Worked problems: a nanobody against the flagellar rod protein FlgB

The surface in question belongs to FlgB, a flagellar basal body rod protein from Planctomycetota, and the chain shown may be one domain of it. The binder is a nanobody, which reaches its target mainly through three variable loops, CDR1, CDR2 and CDR3. No laboratory has tested any of this: structures and outcomes alike are computed, and each effect is called from how a structure prediction model rates the interface. Numbering runs sequentially along each chain shown.

Target: MSQPLDMVGLLEAGIKAEGLRQQAIASNIANIETPGYRRVDVRFEELLAKAMDSGKAADLGDVEPEVFQSESTPVKSNGNDVNMEMEIGEMLKNSFRQTAYVRLLHKKFAQIETAVNTRE

Starting binder: QVQLVETGGGLVQPGGSLKLSCAASGSIFRRFSSGWYRQAPGKQRELVATMYSNGRTNSEDSVKGRFTISRDNAKNTVYLQMNSLKPEDTAVYYCNALISSGGLQPYWGQGTQVTVSS

Predicted complex (target, then binder):
């Protein structure tokens, strides 16, 4: 898929990223005591920023969320790296971003619906 | 049920090469990233290399240029080509994959021993 993302496509990718991030946070919290567990994270906004900085429309069309193990927190003695305070912070950011993407997408669909209805 | 099985470990001389394989079996709804970790005696398991779902790869600094992760999607298999092996690469190597199957979670293989010794 190499077509440039339009604004609707970009917002949909953002919503997908936040849905995946919500699943990752749920897995991390459910496994806070699981020996050897390594936290799961999602990367999207960084990838989007890089594509935007390149100035190439084709780079925007390639942006999709990455789901990975971030290795971003200290590993405890049992091999687990989940930190509840971090996961709560990620949950709050996830909720904010998801709300923002959904509201912007809804506004875009409302604009499209209005244009279609005025063509009668 | 998803299972990951590592193969290809063994004893090799310094400077030698090994290729590890990680075959996934079972019903896979969606696969995201896959990776290789290693655990030396008395140390925590550490990330070695990652293959993202879009085909991008990353290798950690300690093995960059010597280890290469690759995949064969038709076989549901991820590989780790290890070149220029050193005694400090001695460890149990574990394959890892992030798979959605009713929920997103990581799966781990049983590990395969790699020993670099003369």
């Amino acid at each position: 898929m190499s077509q440039p993302l339009d604004m609707v496509g970009l917002l949909e990718a953002g919503i997908k990223a936040e849905g995946l991030r919500q699943q990752a946070i749920a897995s991390n919290i459910a496994n806070i005591e699981t020996p050897g567990y390594r936290r799961v994270d999602v990367r999207f906004e960084e990838l989007l920023a890089k594509a935007m900085d390149s100035g190439k429309a084709a780079d925007l069309g390639d942006v999709e969320p990455e789901v990975f193990q971030s290795e971003s927190t200290p590993v405890k003695s049992n091999g687990n790296d989940v930190n509840m305070e971090m996961e709560i912070g990620e949950m709050l950011k996830n909720s904010f971003r998801q709300t923002a993407y959904v509201r912007l997408l809804h506004k875009k669909f409302a604009q499209i619906e209005t244009a279609v209805n005025t063509r009668e | 049920q998803v299972q990951l099985v590592e193969t290809g470990g063994g004893l090799v001389q310094p400077g030698g090469s090994l290729k590890l394989s990680c075959a996934a079996s079972g019903s896979i709804f969606r696969r995201f990233s896959s990776g290789w970790y290693r655990q030396a005696p008395g140390k925590q398991r550490e990330l070695v290399a990652t293959m993202y779902s879009n085909g991008r790869t990353n290798s950690e600094d300690s093995v960059k240029g010597r280890f290469t992760i690759s995949r064969d999607n038709a076989k549901n298999t991820v590989y780790l080509q290890m070149n220029s092996l050193k005694p400090e690469d001695t460890a149990v190597y574990y394959c890892n994959a992030l798979i959605s199957s009713g929920g997103l979670q990581p799966y781990w293989g049983q590990g395969t021993q790699v020993t670099v010794s003369s």

The covered surface mixes greasy and charged ground. Leu20, Gln23 and Ala24 lie on a helix, Val67 and Phe68 on a strand, and Tyr37 and Val40 in loops. Around them sit charges: Lys16, Arg43, Glu66 and Glu71. In the starting model, the binder's Phe32 (CDR1) rests on Leu20 and Val67, while Leu98, Leu104 and Pro106 (CDR3) cover much of the remaining greasy surface. Arg56 (CDR2) forms a salt bridge with Glu66. Below, "the parent" is always the best design so far, and each variant is compared with it.

1. Q: Would R30S and S33E in CDR1, together with P106H in CDR3, tighten or loosen the grip on the target?
A: Loosen it, by a wide margin, according to the prediction. In the parent, Arg30 sits near the target's Lys16, a like charge, Ser33 hydrogen-bonds to the backbone of Val67, and Pro106 rests on Tyr37 and Val40. With all three edits, the model finds no placement it trusts, so there are no new contacts to read. The edits came together, and none can be blamed alone. The parent stays.

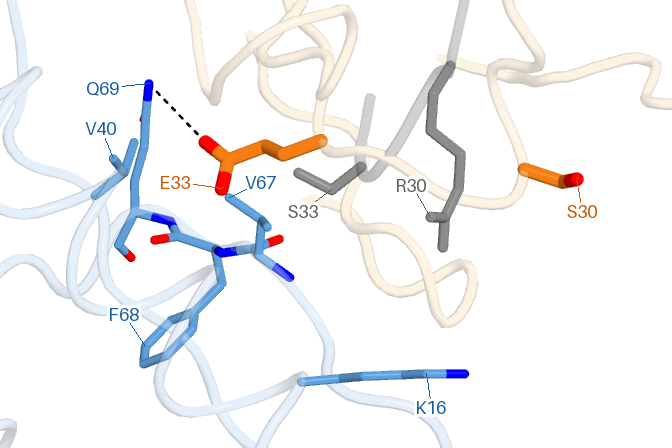
Close-up of R30S and S33E, old side chains gray, new ones orange and target residues blue, including Lys16, Val67 and Phe68. Here and below, any dashes link polar atoms that lie close in one sampled model; a bond that most other predictions lack is treated as absent in the text.

2. Q: What does S33W, a single edit in CDR1, do to binding?
A: It weakens binding greatly, the model predicts. Ser33 is a small side chain that hydrogen-bonds to the backbone of the target's Val67. With tryptophan there, the predicted complex loses any dependable arrangement. The likely reason is size: a large aromatic group takes the place of a small polar one where the binder lies close to the strand. Ser33 is kept.

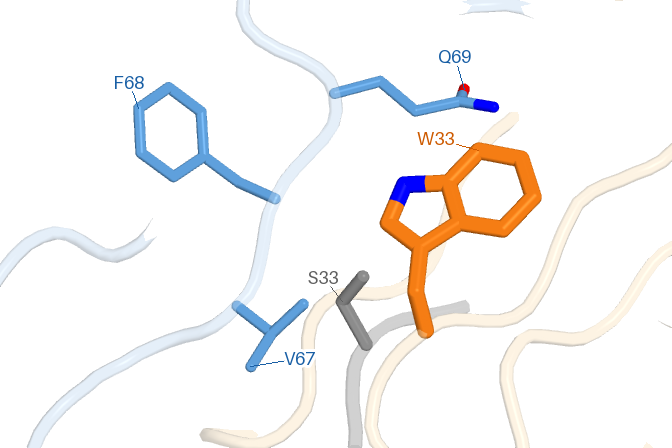
Close-up of S33W beside the target's Val67, Phe68 and Gln69.

3. Q: Does the variant with F32Y in CDR1 and L98I and L104I in CDR3 weaken or strengthen the association of the binder with the target?
A: It does neither, by prediction. Tyr32 still rests on Leu20 and Val67, and Ile98 covers the same four residues as before: Val40, Val67, Phe68 and Gln69. Ile104 gives up Ala24 and Val67 but keeps Gln23, and its backbone gains a hydrogen bond to Ser27. The binder's Tyr52 also gains one to Arg43. Such even trading probably reflects how alike the old and new side chains are. None of the three edits is carried forward.

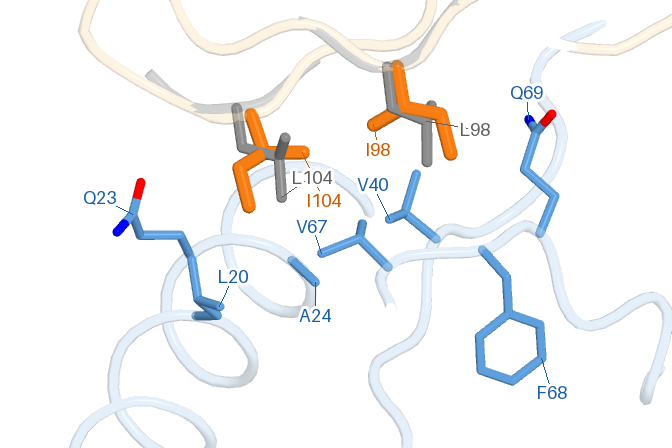
Close-up of L98I and L104I with target residues including Gln23, Val40, Val67 and Phe68.

4. Q: Label the variant with N54S in CDR2 and L98I and S100Q in CDR3 as gain, loss, or neutral with respect to binding.
A: Gain, in the model's estimate. Ser100 only grazes the target's Gln23, whereas Gln100 hydrogen-bonds to it. Ile98 keeps all of the contacts Leu98 had, and residue 54 stays at the margin, near Glu66. There are costs elsewhere: Tyr37 of the binder loses its hydrogen bond to Glu71, and Tyr52 loses Phe68. The longer, polar Gln100 may help by reaching a polar partner, but the edits are not separated. All three are carried forward into the new parent.

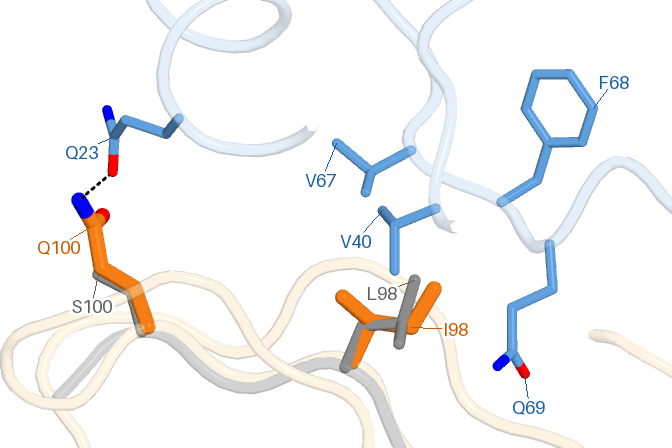
Close-up of L98I and S100Q with the target's Gln23, Val40, Val67, Phe68 and Gln69.

5. Q: Were the binder to carry S53G and R56M in CDR2 and P106E in CDR3, how would it fare against the target relative to the parent?
A: Likely far worse. Arg56 forms a salt bridge with the target's Glu66, although it also lies near the like-charged Arg43. Pro106 rests on Tyr37 and Val40, and Ser53 merely brushes Glu64. The variant yields no reliable pose. Methionine has no charge with which to answer Glu66, which may contribute, but three edits at once leave the share of each unknown. The parent is unchanged.

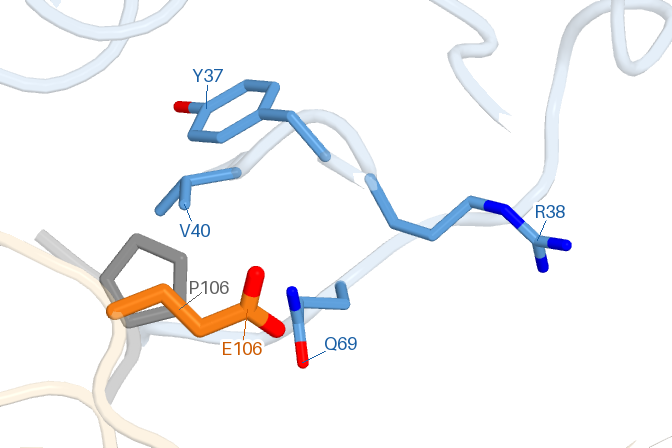
Close-up of P106E, the variant laid onto the earlier design's pose, with the target's Tyr37, Arg38, Val40 and Gln69.

6. Q: Could I trouble you to assess whether S53N and S54D in CDR2, with P106D in CDR3, turn this binder into a better or a worse binder?
A: A much worse binder, on the computed evidence. The two serines touch the target only lightly, near Glu64 and Glu66, while Pro106 has firmer contacts with Tyr37 and Val40. Once again the model cannot place the variant with confidence. Two new acids, one of them near acidic target residues, could plausibly hurt, yet the edits are not told apart here. The parent holds.

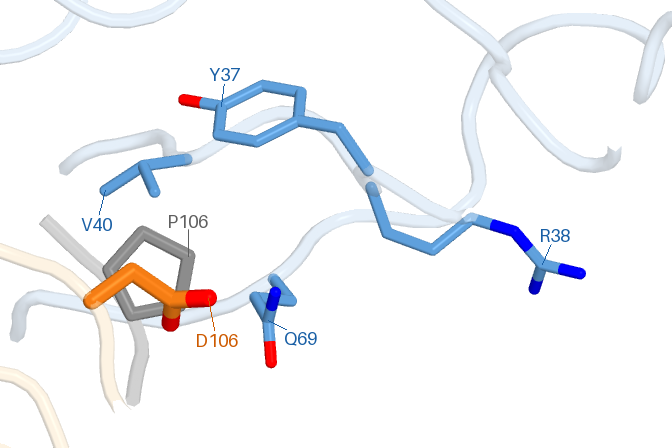
Close-up of P106D, the variant laid onto the earlier design's pose, with the target's Tyr37, Arg38, Val40 and Gln69.

7. Q: Would I98L, Q100K and L104I, all in CDR3, tighten or loosen the grip on the target?
A: Loosen it, the prediction says, though the binder is still placed. Leu98 covers the same residues as Ile98, and Lys100 keeps the hydrogen bond to Gln23. Ile104 exchanges Ala24 for Val67 and retains its backbone hydrogen bond to Ser27. The losses appear at unedited residues: Ser33 no longer bonds to the backbone of Val67, and Pro106 lets go of Val40. Those losses fit the result, but no single edit can be held responsible. None is kept.

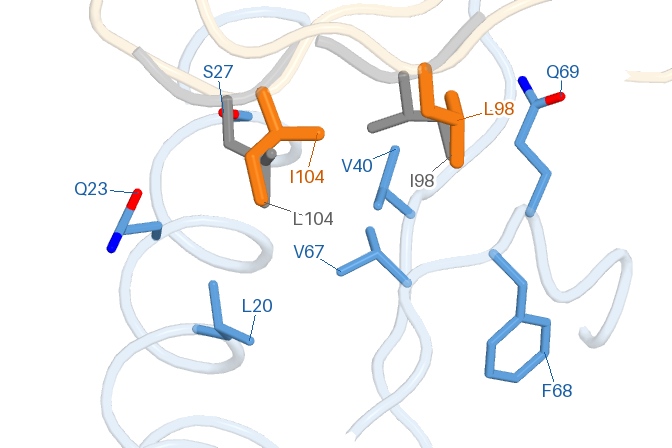
Close-up of I98L and L104I with target residues including Leu20, Gln23, Ser27, Val40 and Val67.

8. Q: What does R30F, a single edit in CDR1, do to binding?
A: It strengthens binding, as modelled. Arg30 sits close to the target's Lys16, and both are positive. Phe30 makes no steady contact of its own, so the benefit probably comes from removing that repulsion. Nearby, Ser33 gains a backbone-to-backbone hydrogen bond with Val67 and settles against Phe68, and the binder's Tyr37 regains its hydrogen bond to Glu71. R30F joins the parent.

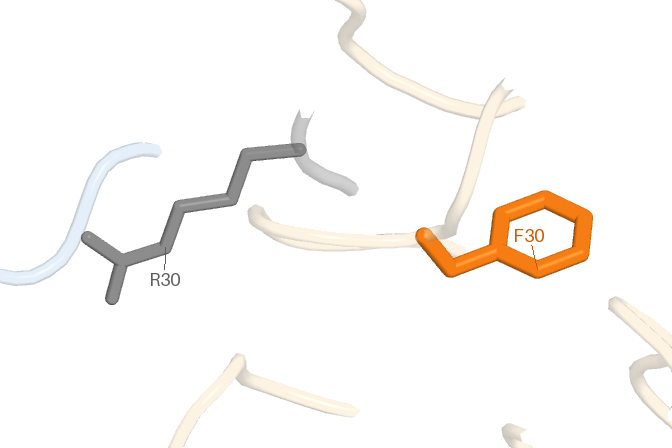
Close-up of R30F, the old binder laid onto the new pose, with no target residue close enough to be drawn.

9. Q: Does the variant with F32L and S33K in CDR1 and S53A in CDR2 weaken or strengthen the association of the binder with the target?
A: It weakens it severely, by prediction. Phe32 rests on Leu20 and Val67, but Leu32 only grazes Leu20. Ser33 gives up its hydrogen bonds to Val67 and its contact with Phe68, leaving Lys33 a faint touch on Val67. Residue 53 matters little to the contacts either way. Leucine is smaller than phenylalanine and lysine bulkier than serine, so both CDR1 edits may fit poorly, though they are not tested apart here. The parent remains.

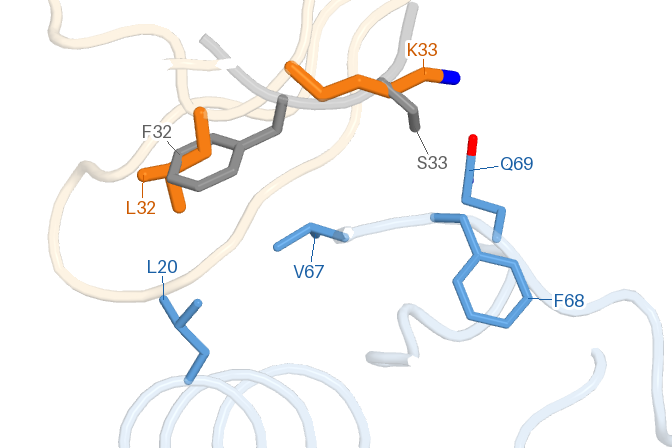
Close-up of F32L and S33K with the target's Leu20, Val67, Phe68 and Gln69.

10. Q: Label the G103Q variant, a single edit in CDR3, as gain, loss, or neutral with respect to binding.
A: Neutral, as far as the model can tell. Gly103 lightly touches the target's Gln23 and Ser27, and Gln103 lightly touches Ser27 and Ala30 instead. Neighboring Leu104 loses its contact with Leu20. The longer side chain finds no firm partner, which probably explains why so little changes. Gly103 stays in the parent.

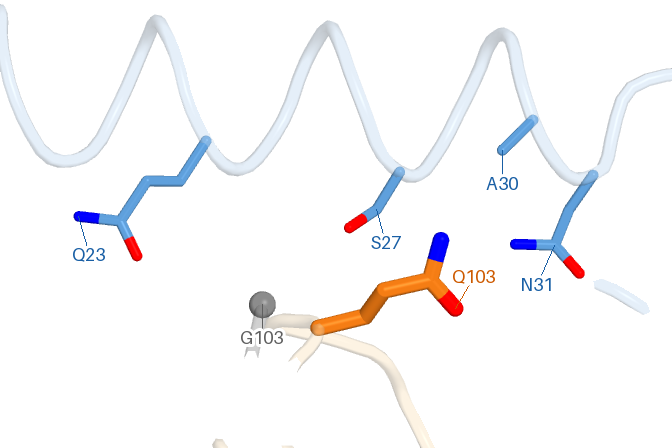
Close-up of G103Q with the target's Gln23, Ser27, Ala30 and Asn31.

11. Q: Were the binder to carry S54D in CDR2, how would it fare against the target relative to the parent?
A: Likely on par with it. Ser54 barely meets Glu66, and Asp54 brings a second negative charge close to that residue. Elsewhere the binder's Gln44 gains a hydrogen bond to the backbone of Ser77. The like charges ought to be mildly unfavorable, but at this margin of the interface the cost appears small. Ser54 is retained.

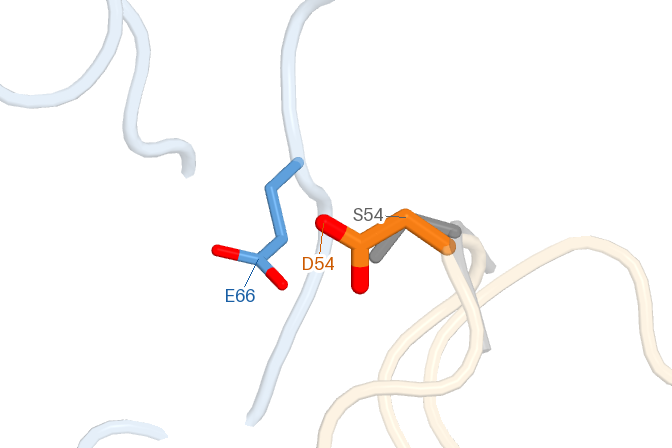
Close-up of S54D beside the target's Glu66.

12. Q: Could I trouble you to assess whether S33R in CDR1 turns this binder into a better or a worse binder?
A: A worse binder, the prediction suggests. Ser33 holds Val67 through hydrogen bonds and sits against Phe68. Arg33 has only passing contact with Val67, Phe68 and Gln69. The binder's Tyr37 also loses Glu71 entirely, although Leu104 gains Val40. Arginine is probably too large for a place where serine fits closely. The edit is dropped.

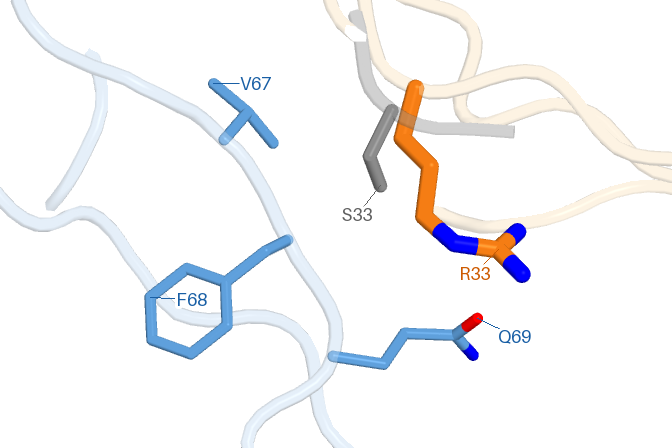
Close-up of S33R with the target's Val67, Phe68 and Gln69.

13. Q: Would S54G in CDR2, with N96L and L104R in CDR3, tighten or loosen the grip on the target?
A: Loosen it drastically, in the model's view. Leu104 is the anchor here, resting on Leu20, Gln23, Ala24 and Val67, with a backbone hydrogen bond to Ser27. Asn96 hydrogen-bonds to Gln69, and Ser54 does little. The variant gets no credible pose. A charged arginine suits greasy surroundings badly, and leucine cannot replace asparagine's side-chain hydrogen bond, but the three effects are not separated. The parent carries on.

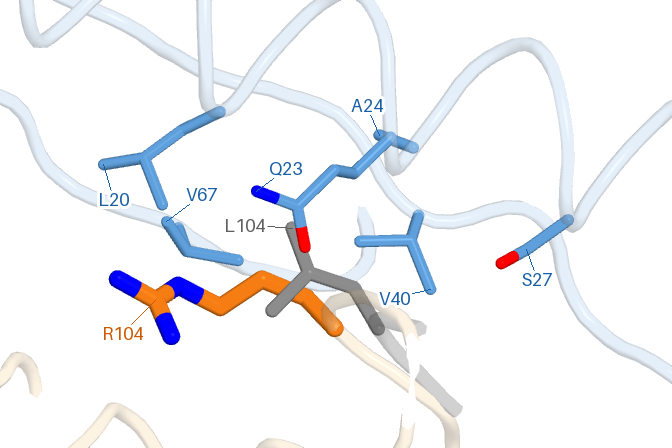
Close-up of L104R, the variant laid onto the earlier design's pose, with target residues including Leu20, Gln23, Ala24 and Val67.

14. Q: What does the combination of R31I in CDR1, N58D in CDR2 and Q105L in CDR3 do to binding?
A: It strengthens binding, by the model's reckoning. Asn58 has no steady contact, while Asp58 forms a salt bridge with the target's Arg43. Tyr52 gains a hydrogen bond to the same arginine, and Arg56 now rests on Glu66. Residue 31 touches nothing steadily before or after, and residue 105 keeps its light touch on Ser27, Asn31 and Tyr37. Ser33 pays, losing its firm contacts with Val67 and Phe68. The new pairing of opposite charges is a plausible source of the gain, though not an isolated one. All three edits enter the parent.

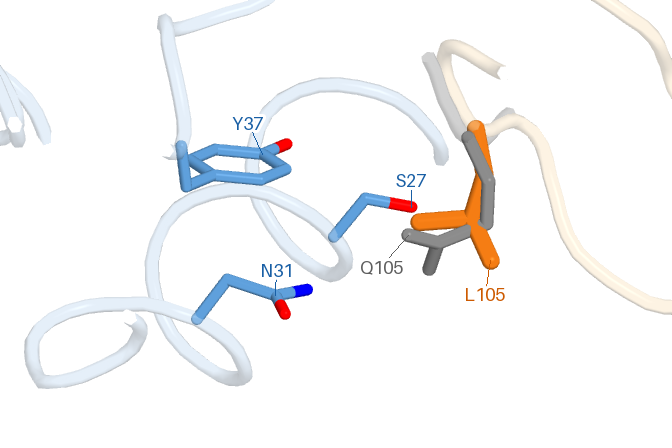
Close-up of Q105L with the target's Ser27, Asn31 and Tyr37.

15. Q: Does the F32D variant, edited once in CDR1, weaken or strengthen the association of the binder with the target?
A: It weakens it profoundly, according to the model. Phe32 lies against Leu20 and Val67, both greasy. With aspartate in its place, no trustworthy pose emerges. The inference is simple: a small charged group offers these two residues nothing in exchange for a lost aromatic ring. Phe32 stays.

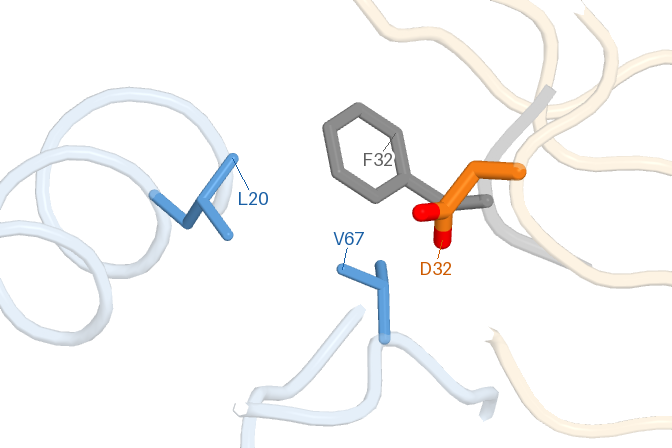
Close-up of F32D, the variant laid onto the earlier design's pose, with the target's Leu20 and Val67.

16. Q: Label the S33M variant, another single edit in CDR1, as gain, loss, or neutral with respect to binding.
A: Loss, and a large one, in the prediction. Ser33 by now only brushes Val67, and Met33 brushes Val67 and Phe68, so its own contacts hardly account for the result. Leu104, however, loses its hold on Val67. Methionine's greater bulk may be what disturbs the fit. The edit is not adopted.

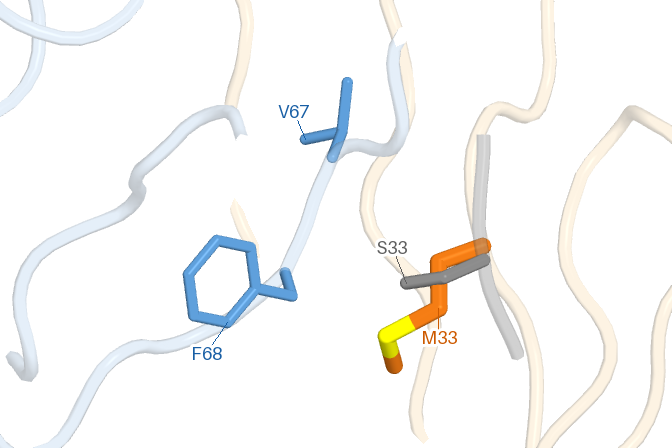
Close-up of S33M with the target's Val67 and Phe68.

17. Q: Were the binder to carry P106M in CDR3, how would it fare against the target relative to the parent?
A: Likely far worse. Pro106 rests on Tyr37, Val40 and Gln69, and with methionine the model no longer commits to a pose. Methionine is also greasy, so greasiness alone seems not to be what this position needs. The contacts do not show what else is lost. Pro106 is kept.

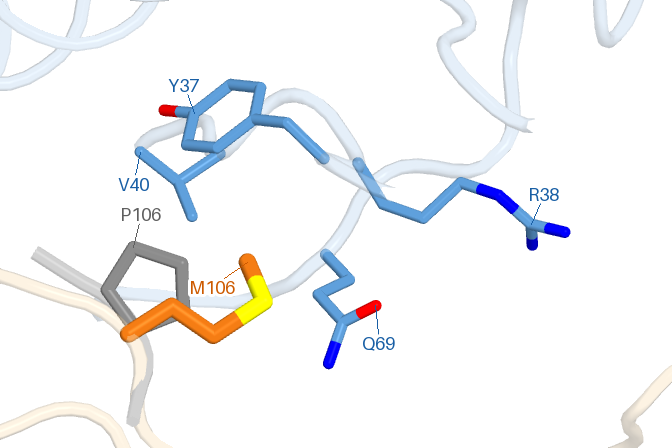
Close-up of P106M with the target's Tyr37, Arg38, Val40 and Gln69.

18. Q: Could I trouble you to assess whether L105K in CDR3 turns this binder into a better or a worse binder?
A: A far worse binder, by computation. Leu105 lightly touches Ser27, Asn31 and Tyr37, and Lys105 gives up only Asn31. So small a change in contacts does not explain so large a drop. The added positive charge may be unwelcome here, but that is a guess. Leu105 remains.

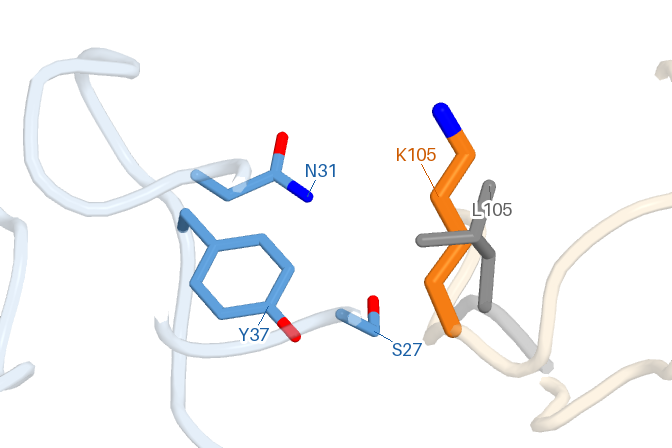
Close-up of L105K with the target's Ser27, Asn31 and Tyr37.

19. Q: Would Y52V in CDR2 tighten or loosen the grip on the target?
A: Loosen it heavily, the model predicts. Tyr52 hydrogen-bonds to Arg43 and rests on Glu66. Val52 keeps Glu66 but not the hydrogen bond, and Arg56 loses its own packing against Glu66. Valine is smaller and has no polar group in its side chain, which probably accounts for much of the drop. Tyr52 stays.

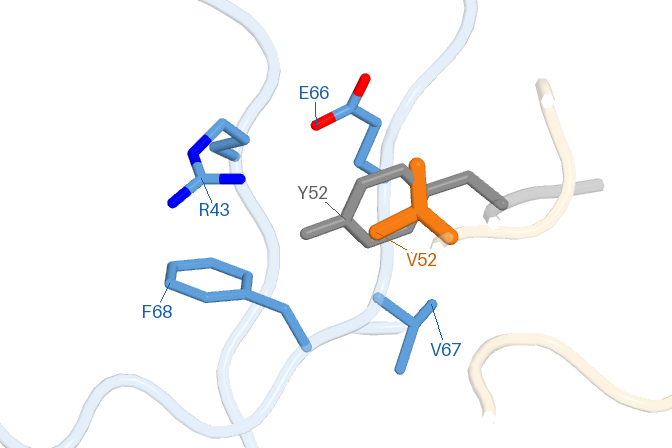
Close-up of Y52V with the target's Arg43, Glu66, Val67 and Phe68.

The overall best is therefore the variant from problem 14. It carries N54S, L98I, S100Q, R30F, R31I, N58D and Q105L, and is predicted to bind far better than the starting design.

Final binder: QVQLVETGGGLVQPGGSLKLSCAASGSIFFIFSSGWYRQAPGKQRELVATMYSSGRTDSEDSVKGRFTISRDNAKNTVYLQMNSLKPEDTAVYYCNAIIQSGGLLPYWGQGTQVTVSS

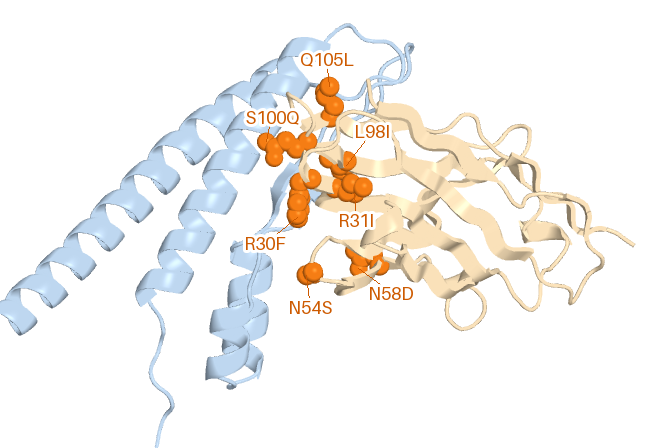
The whole final complex, target pale blue and binder pale orange, with the side chains that differ from the start as orange spheres.

What does this target want from a binder? For the greasy patch around Leu20, Ala24, Val40 and Val67, the predictions favor an aromatic at 32, where aspartate alone fails, and leucine or isoleucine at 98 and 104, though those two were only ever edited in company. They favor proline at 106: methionine alone fails, and histidine, glutamate and aspartate fail within combinations.

For the charged patch, they favor tyrosine at 52, near Arg43 and Glu66. Arginine at 56 and aspartate at 58 pair sensibly with Glu66 and Arg43, but neither has been isolated. The same doubt covers glutamine at 100 and asparagine at 96, which hydrogen-bond to Gln23 and Gln69.

Position 33 should stay small: tryptophan, arginine and methionine each do worse alone, and glutamate and lysine do so in combinations. Near Lys16, the predictions favor losing the positive charge at 30. They also advise against lysine at 105, for reasons the contacts leave open. Positions 54 and 103 look more forgiving, since S54D and G103Q alone change little.